# Fitting a minibinder to a cold shock domain

An exposed patch of aromatic rings bordered by charged side chains poses two problems at once: a binder has to cover the rings with nonpolar surface while giving the nearby charges suitable partners. Here the patch belongs to a cold shock domain-containing protein from Gammaproteobacteria, and a 73-residue minibinder lays two helices across it.

Target sequence: MEDPEYYKGIINTYNHLKGFGFIRREKGKDVFFFFEDFIERNANITIGDTVKFIIEKKPKGPRAFKIEVVSGIDQH

Starting binder: QNFNLANGPAADALAALEMIERHVDDLDDYPGWVQTVLEHFAKEVRSEREMEELRQVGELGRRRFRELLRARQ

All structures and effects here come from computational assessment of the interface, not from experiment.

The target's Phe20, Phe22, Phe32 and Phe34 form the patch, with Lys18, Lys29 and Lys60 around it. Each trial makes one replacement in the parent, meaning the best binder so far.

## Trial 1: Ala11→Trp

Ala11→Trp lowers predicted affinity. This alanine in helix 1 only grazes the target's Lys18, and with tryptophan the model cannot place the binder reliably. A bulky group may be hard to accommodate at this edge.

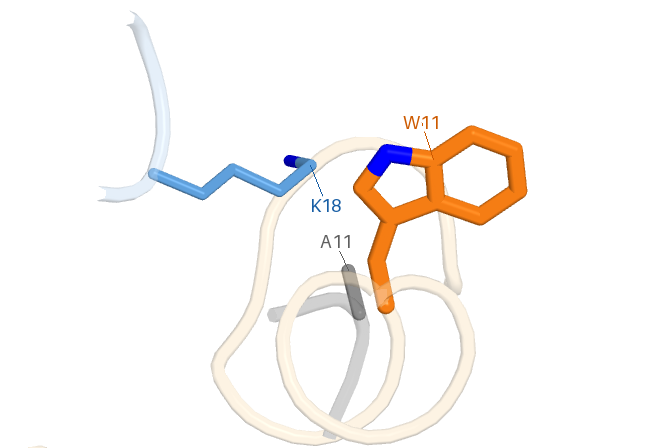
Ala11→Trp beside target Lys18, with the old side chain gray, the new one orange and target residues blue. These views use one predicted model apiece and draw its polar contacts as dashes; the discussion ignores those that don't recur across predictions.

## Trial 2: Trp33→Ile

With Trp33→Ile, the design is far less likely to bind, by the model. The tryptophan in helix 2 lies against the target's Phe22, Phe32, Gly61 and Pro62 and hydrogen-bonds to the Pro62 backbone. Isoleucine yields no dependable complex, perhaps because its branch next to the backbone fits this helical site poorly.

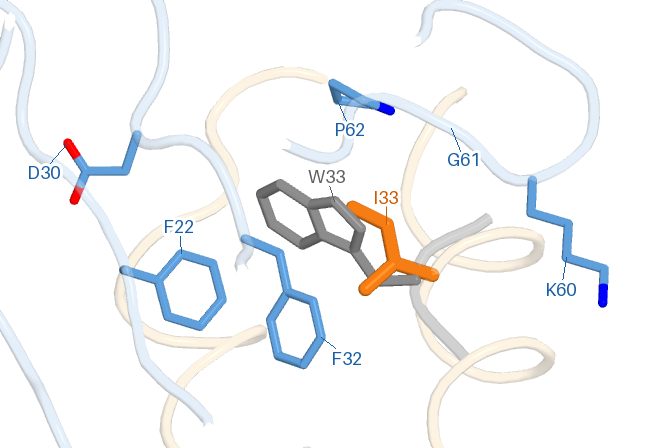
Trp33→Ile among target Phe22, Phe32, Gly61 and Pro62.

## Trial 3: Trp33→Leu

Trp33→Leu raises predicted affinity and becomes the parent. Leucine keeps the contacts with target Phe32 and Gly61, giving up Phe22, Pro62 and the hydrogen bond, while the binder's His40 gains contact with target Glu36.

The indole is therefore dispensable. Since leucine and isoleucine are isomers, shape probably separates them: leucine branches farther out and sits more comfortably in a helix.

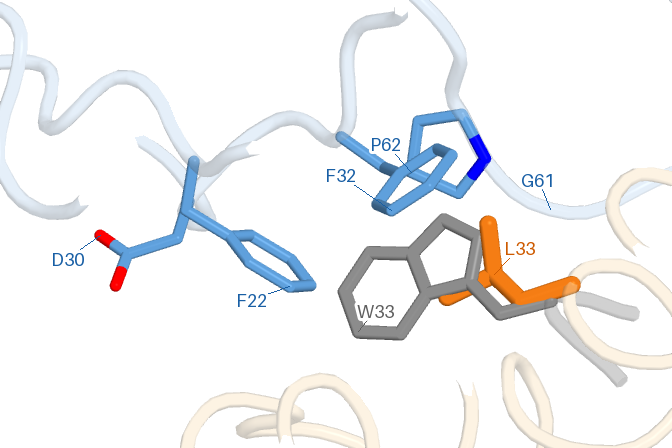
Trp33→Leu with target Phe22, Phe32, Gly61 and Pro62.

## Trial 4: Ile20→Val

Ile20→Val underperforms the new parent in silico. Both side chains reach from helix 1 to the target's Phe22 and Phe32. Valine is one carbon smaller, so it plausibly fills the space over those rings less completely.

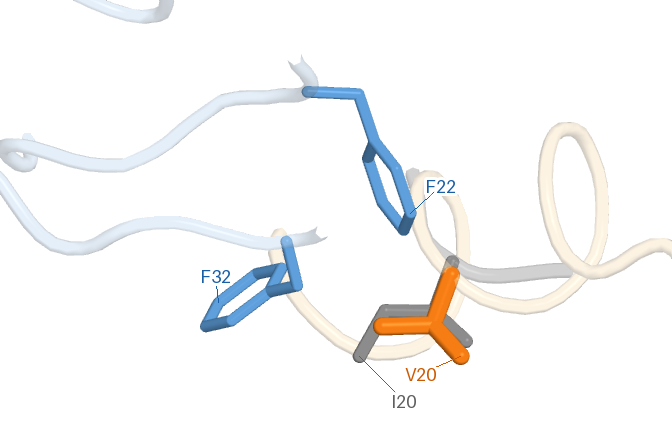
Ile20→Val next to target Phe22 and Phe32.

## Trial 5: Val37→Tyr

Predicted affinity is much lower after Val37→Tyr. The valine in helix 2 rests on target Phe32, whereas the tyrosine variant has no trustworthy placement. A phenol ring is probably too large for this central spot.

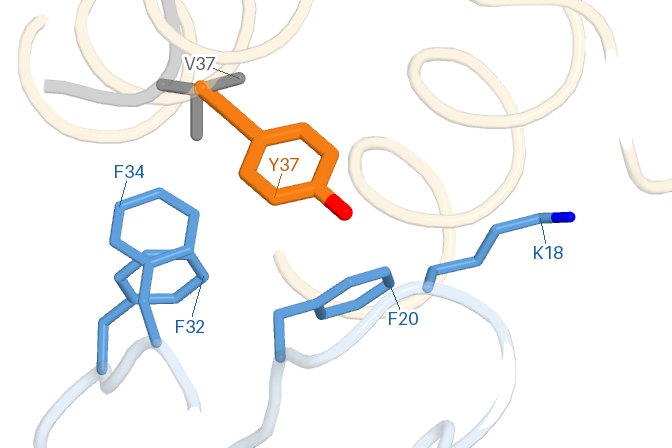
Val37→Tyr with target Lys18, Phe20, Phe32 and Phe34.

## Trial 6: Asp29→Leu

Asp29→Leu underperforms by a wide margin in silico. In the parent, this helix 2 aspartate forms a salt bridge with target Lys29 and touches Pro62. The variant's docking is uncertain, and the loss of the charge pair is a likely cause.

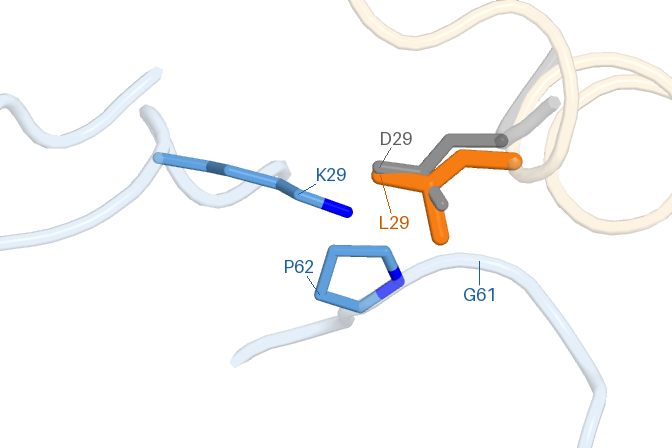
Asp29→Leu laid onto the parent's pose, near target Lys29, Gly61 and Pro62.

## Trial 7: Ala6→Ser

Ala6→Ser leaves predicted affinity about the same, so the parent stays. The loop alanine has no consistent target contact. Serine brushes target Lys18, and binder Asp25 gains a hydrogen bond to the backbone of target Asp30, without evident benefit.

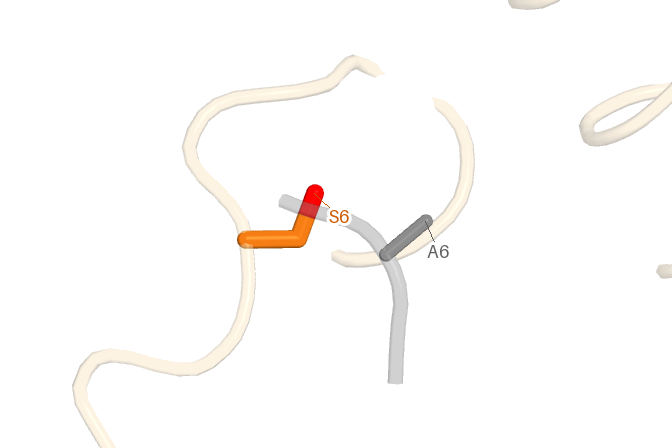
Ala6→Ser with the old binder laid onto the new pose and no target residue near enough to draw.

## Trial 8: Asp25→Pro

The model rates Asp25→Pro as less likely to bind. This loop aspartate sits near target Asp30, so removing its charge might seem helpful. However, proline makes no lasting contact, and binder Leu33 loses target Gly61. Proline's rigid backbone may shift the loop and the following helix.

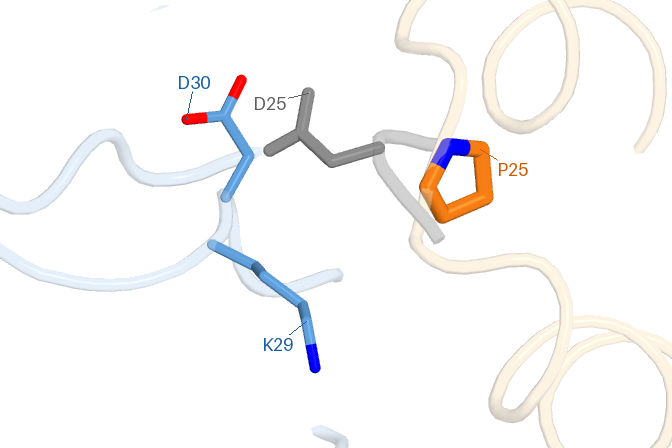
Asp25→Pro near target Lys29 and Asp30.

## Trial 9: His40→Ile

His40→Ile sharply lowers predicted affinity. The histidine in helix 2 meets the target's Phe34 and Glu36, while isoleucine gives no convincing complex. A flat ring with polar atoms may suit this aromatic and acidic pair better than an aliphatic group does.

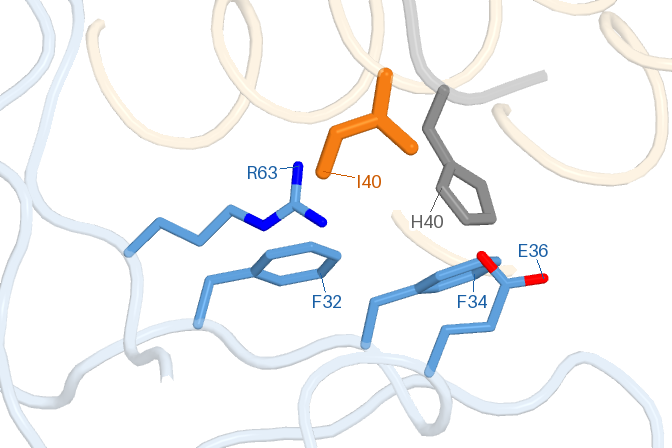
His40→Ile with target Phe32, Phe34, Glu36 and Arg63.

## Trial 10: His40→Trp

In silico, His40→Trp underperforms the parent. Tryptophan retains target Phe34 and Glu36, and binder Leu33 even gains target Pro62. The contacts do not explain the decline, though the indole may be oversized here.

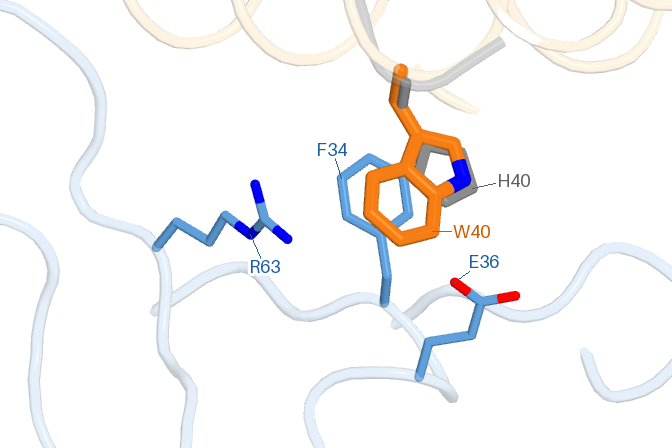
His40→Trp beside target Phe34, Glu36 and Arg63.

## Trial 11: Ala11→Leu

Ala11→Leu makes binding less likely, by the model. Like alanine, leucine only skims target Lys18. Together with the tryptophan result, this suggests that extra hydrophobic bulk finds nothing useful to cover here.

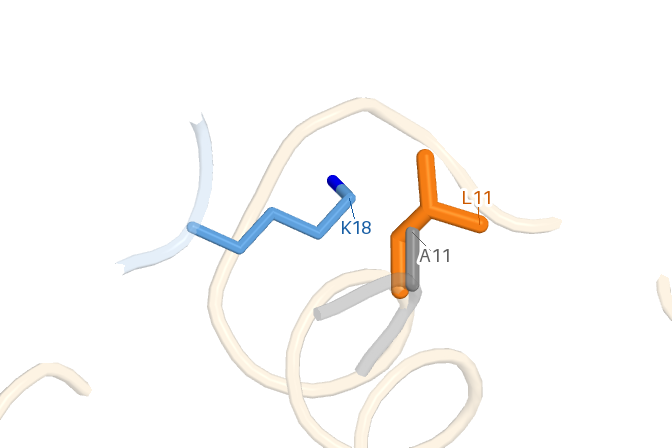
Ala11→Leu near target Lys18.

## Trial 12: Asp12→Gln

Predicted affinity falls with Asp12→Gln. The helix 1 aspartate lies against target Lys18 and forms a salt bridge with it, but neutral glutamine makes only glancing contact with Lys18 and Phe20. Polarity alone apparently cannot stand in for the charge.

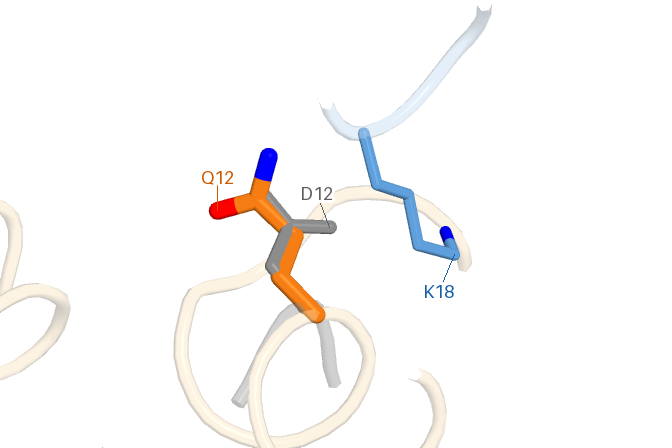
Asp12→Gln beside target Lys18.

## Trial 13: Ala16→Met

Ala16→Met is far less likely to bind, by the model. Alanine sits directly on target Phe20, and with methionine no reliable arrangement emerges. The methyl group probably lets helix 1 approach more closely than a long side chain would.

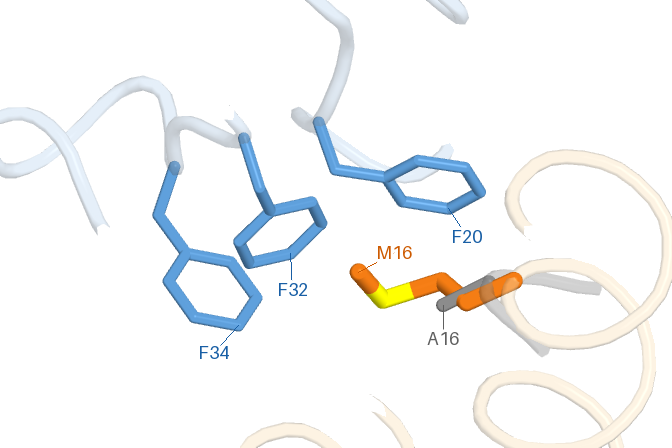
Ala16→Met with target Phe20, Phe32 and Phe34.

## Trial 14: Glu39→Gly

Glu39→Gly gives lower predicted affinity. The glutamate's salt bridge to target Lys60 disappears, and binder His40 loses target Glu36, although binder His23 gains a hydrogen bond to target Asn12. Both the missing charge and glycine's tendency to loosen a helix could contribute.

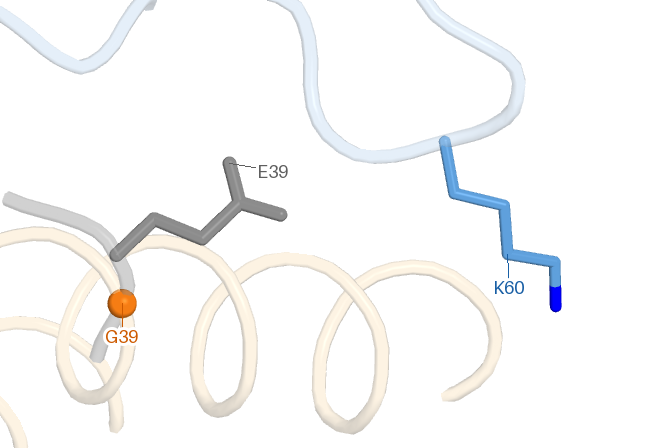
Glu39→Gly near target Lys60.

## Trial 15: His40→Met

His40→Met underperforms heavily in silico. Histidine's contacts with target Phe34 and Glu36 give way to a complex the model cannot settle. Flexible methionine fares much like branched isoleucine, which strengthens the case for a ring.

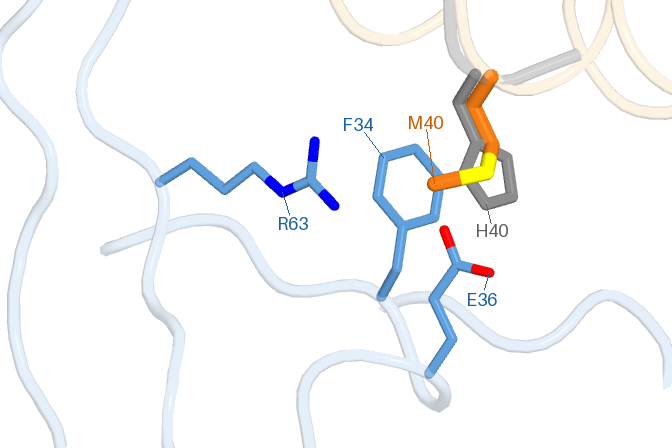
His40→Met with target Phe34, Glu36 and Arg63.

## Trial 16: Asp29→Glu

With Asp29→Glu, predicted affinity is lower. Glutamate keeps both the salt bridge to target Lys29 and the contact with Pro62, so the contacts offer no explanation. The longer chain may cost more to hold in place.

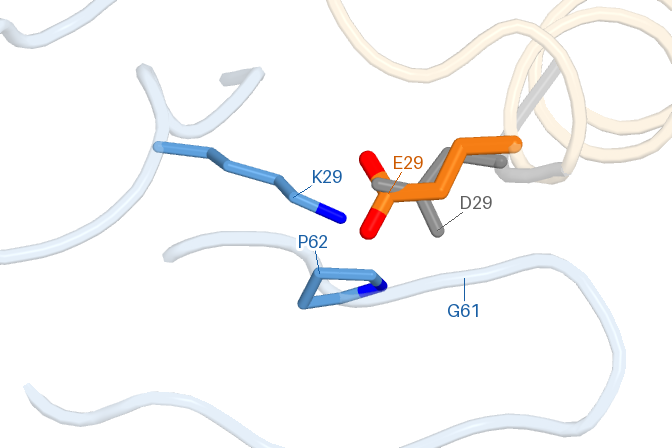
Asp29→Glu near target Lys29, Gly61 and Pro62.

## Trial 17: His40→Tyr

His40→Tyr roughly matches the parent in silico and is not carried forward. Tyrosine meets target Phe34 and Glu36 as histidine does. A single aromatic ring bearing a polar group seems to be the useful feature they share.

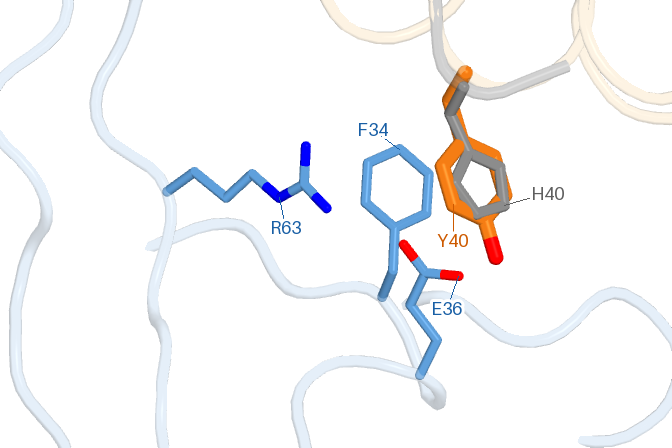
His40→Tyr beside target Phe34, Glu36 and Arg63.

## Trial 18: Thr36→Asp

Thr36→Asp gives much higher predicted affinity and is kept. The threonine in helix 2 touches target Phe34. Aspartate instead nestles against the target's Pro59, Lys60 and Arg63, hydrogen-bonds to the backbone of Lys60 and Gly61, and forms a salt bridge with Arg63.

Elsewhere, binder Leu33 reaches target Arg63, and binder Asp25 gains contact with target Lys29 and a hydrogen bond to the Asp30 backbone. Binder Glu39 loses its salt bridge to target Lys60. The gain probably arises because backbone NH groups beside an arginine make an excellent pocket for a carboxylate.

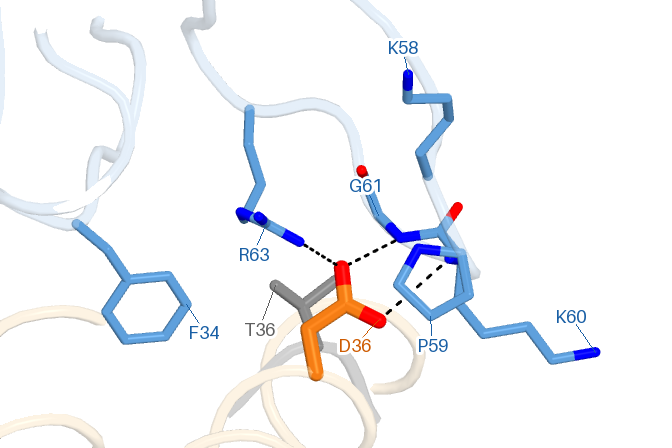
Thr36→Asp among target Phe34, Pro59, Lys60, Gly61 and Arg63.

## The final design: Trp33→Leu + Thr36→Asp

The best design carries Trp33→Leu + Thr36→Asp. It far outperforms the starting binder in silico, and its interface is predicted with confidence.

Final binder: QNFNLANGPAADALAALEMIERHVDDLDDYPGLVQDVLEHFAKEVRSEREMEELRQVGELGRRRFRELLRARQ

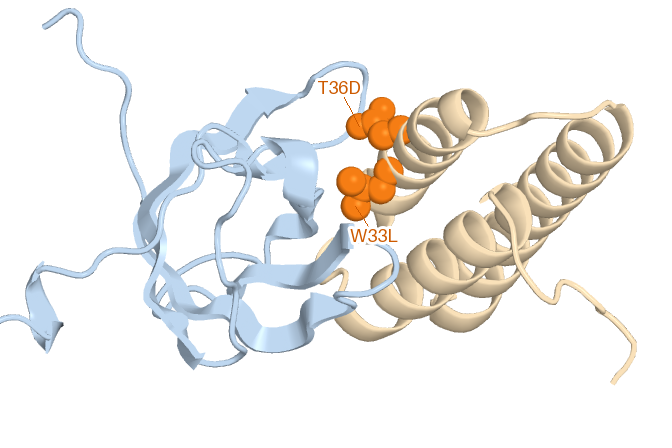
The final complex, with the target pale blue, the binder pale orange and the side chains from Trp33→Leu + Thr36→Asp as orange spheres.

## What this target wants from a binder

Over the aromatic patch, the predictions favor closely fitted nonpolar side chains on the binder: small Ala16 against target Phe20, Ile20 across Phe22 and Phe32, and Leu33 and Val37 on Phe32. The binder's Ala15, Met19, His23 and Phe41 also line this face, though no trial tests them. At binder position 40, a histidine or tyrosine ring best suits target Phe34 and Glu36.

Around the rim, the predictions favor aspartates. Binder Asp12 pairs with target Lys18, and binder Asp29 and the untested Asp26 pair with target Lys29. Binder Asp36, which brings the largest predicted gain, engages target Arg63 and the neighboring loop backbone.

The binder changes to avoid, by the model, are added bulk at 11, 16 or 37, a shorter side chain at 20, isoleucine at 33, and aliphatic or oversized groups at 40. The predictions also disfavor neutralizing 12 or 29, lengthening the acid at 29, proline at 25 and glycine at 39.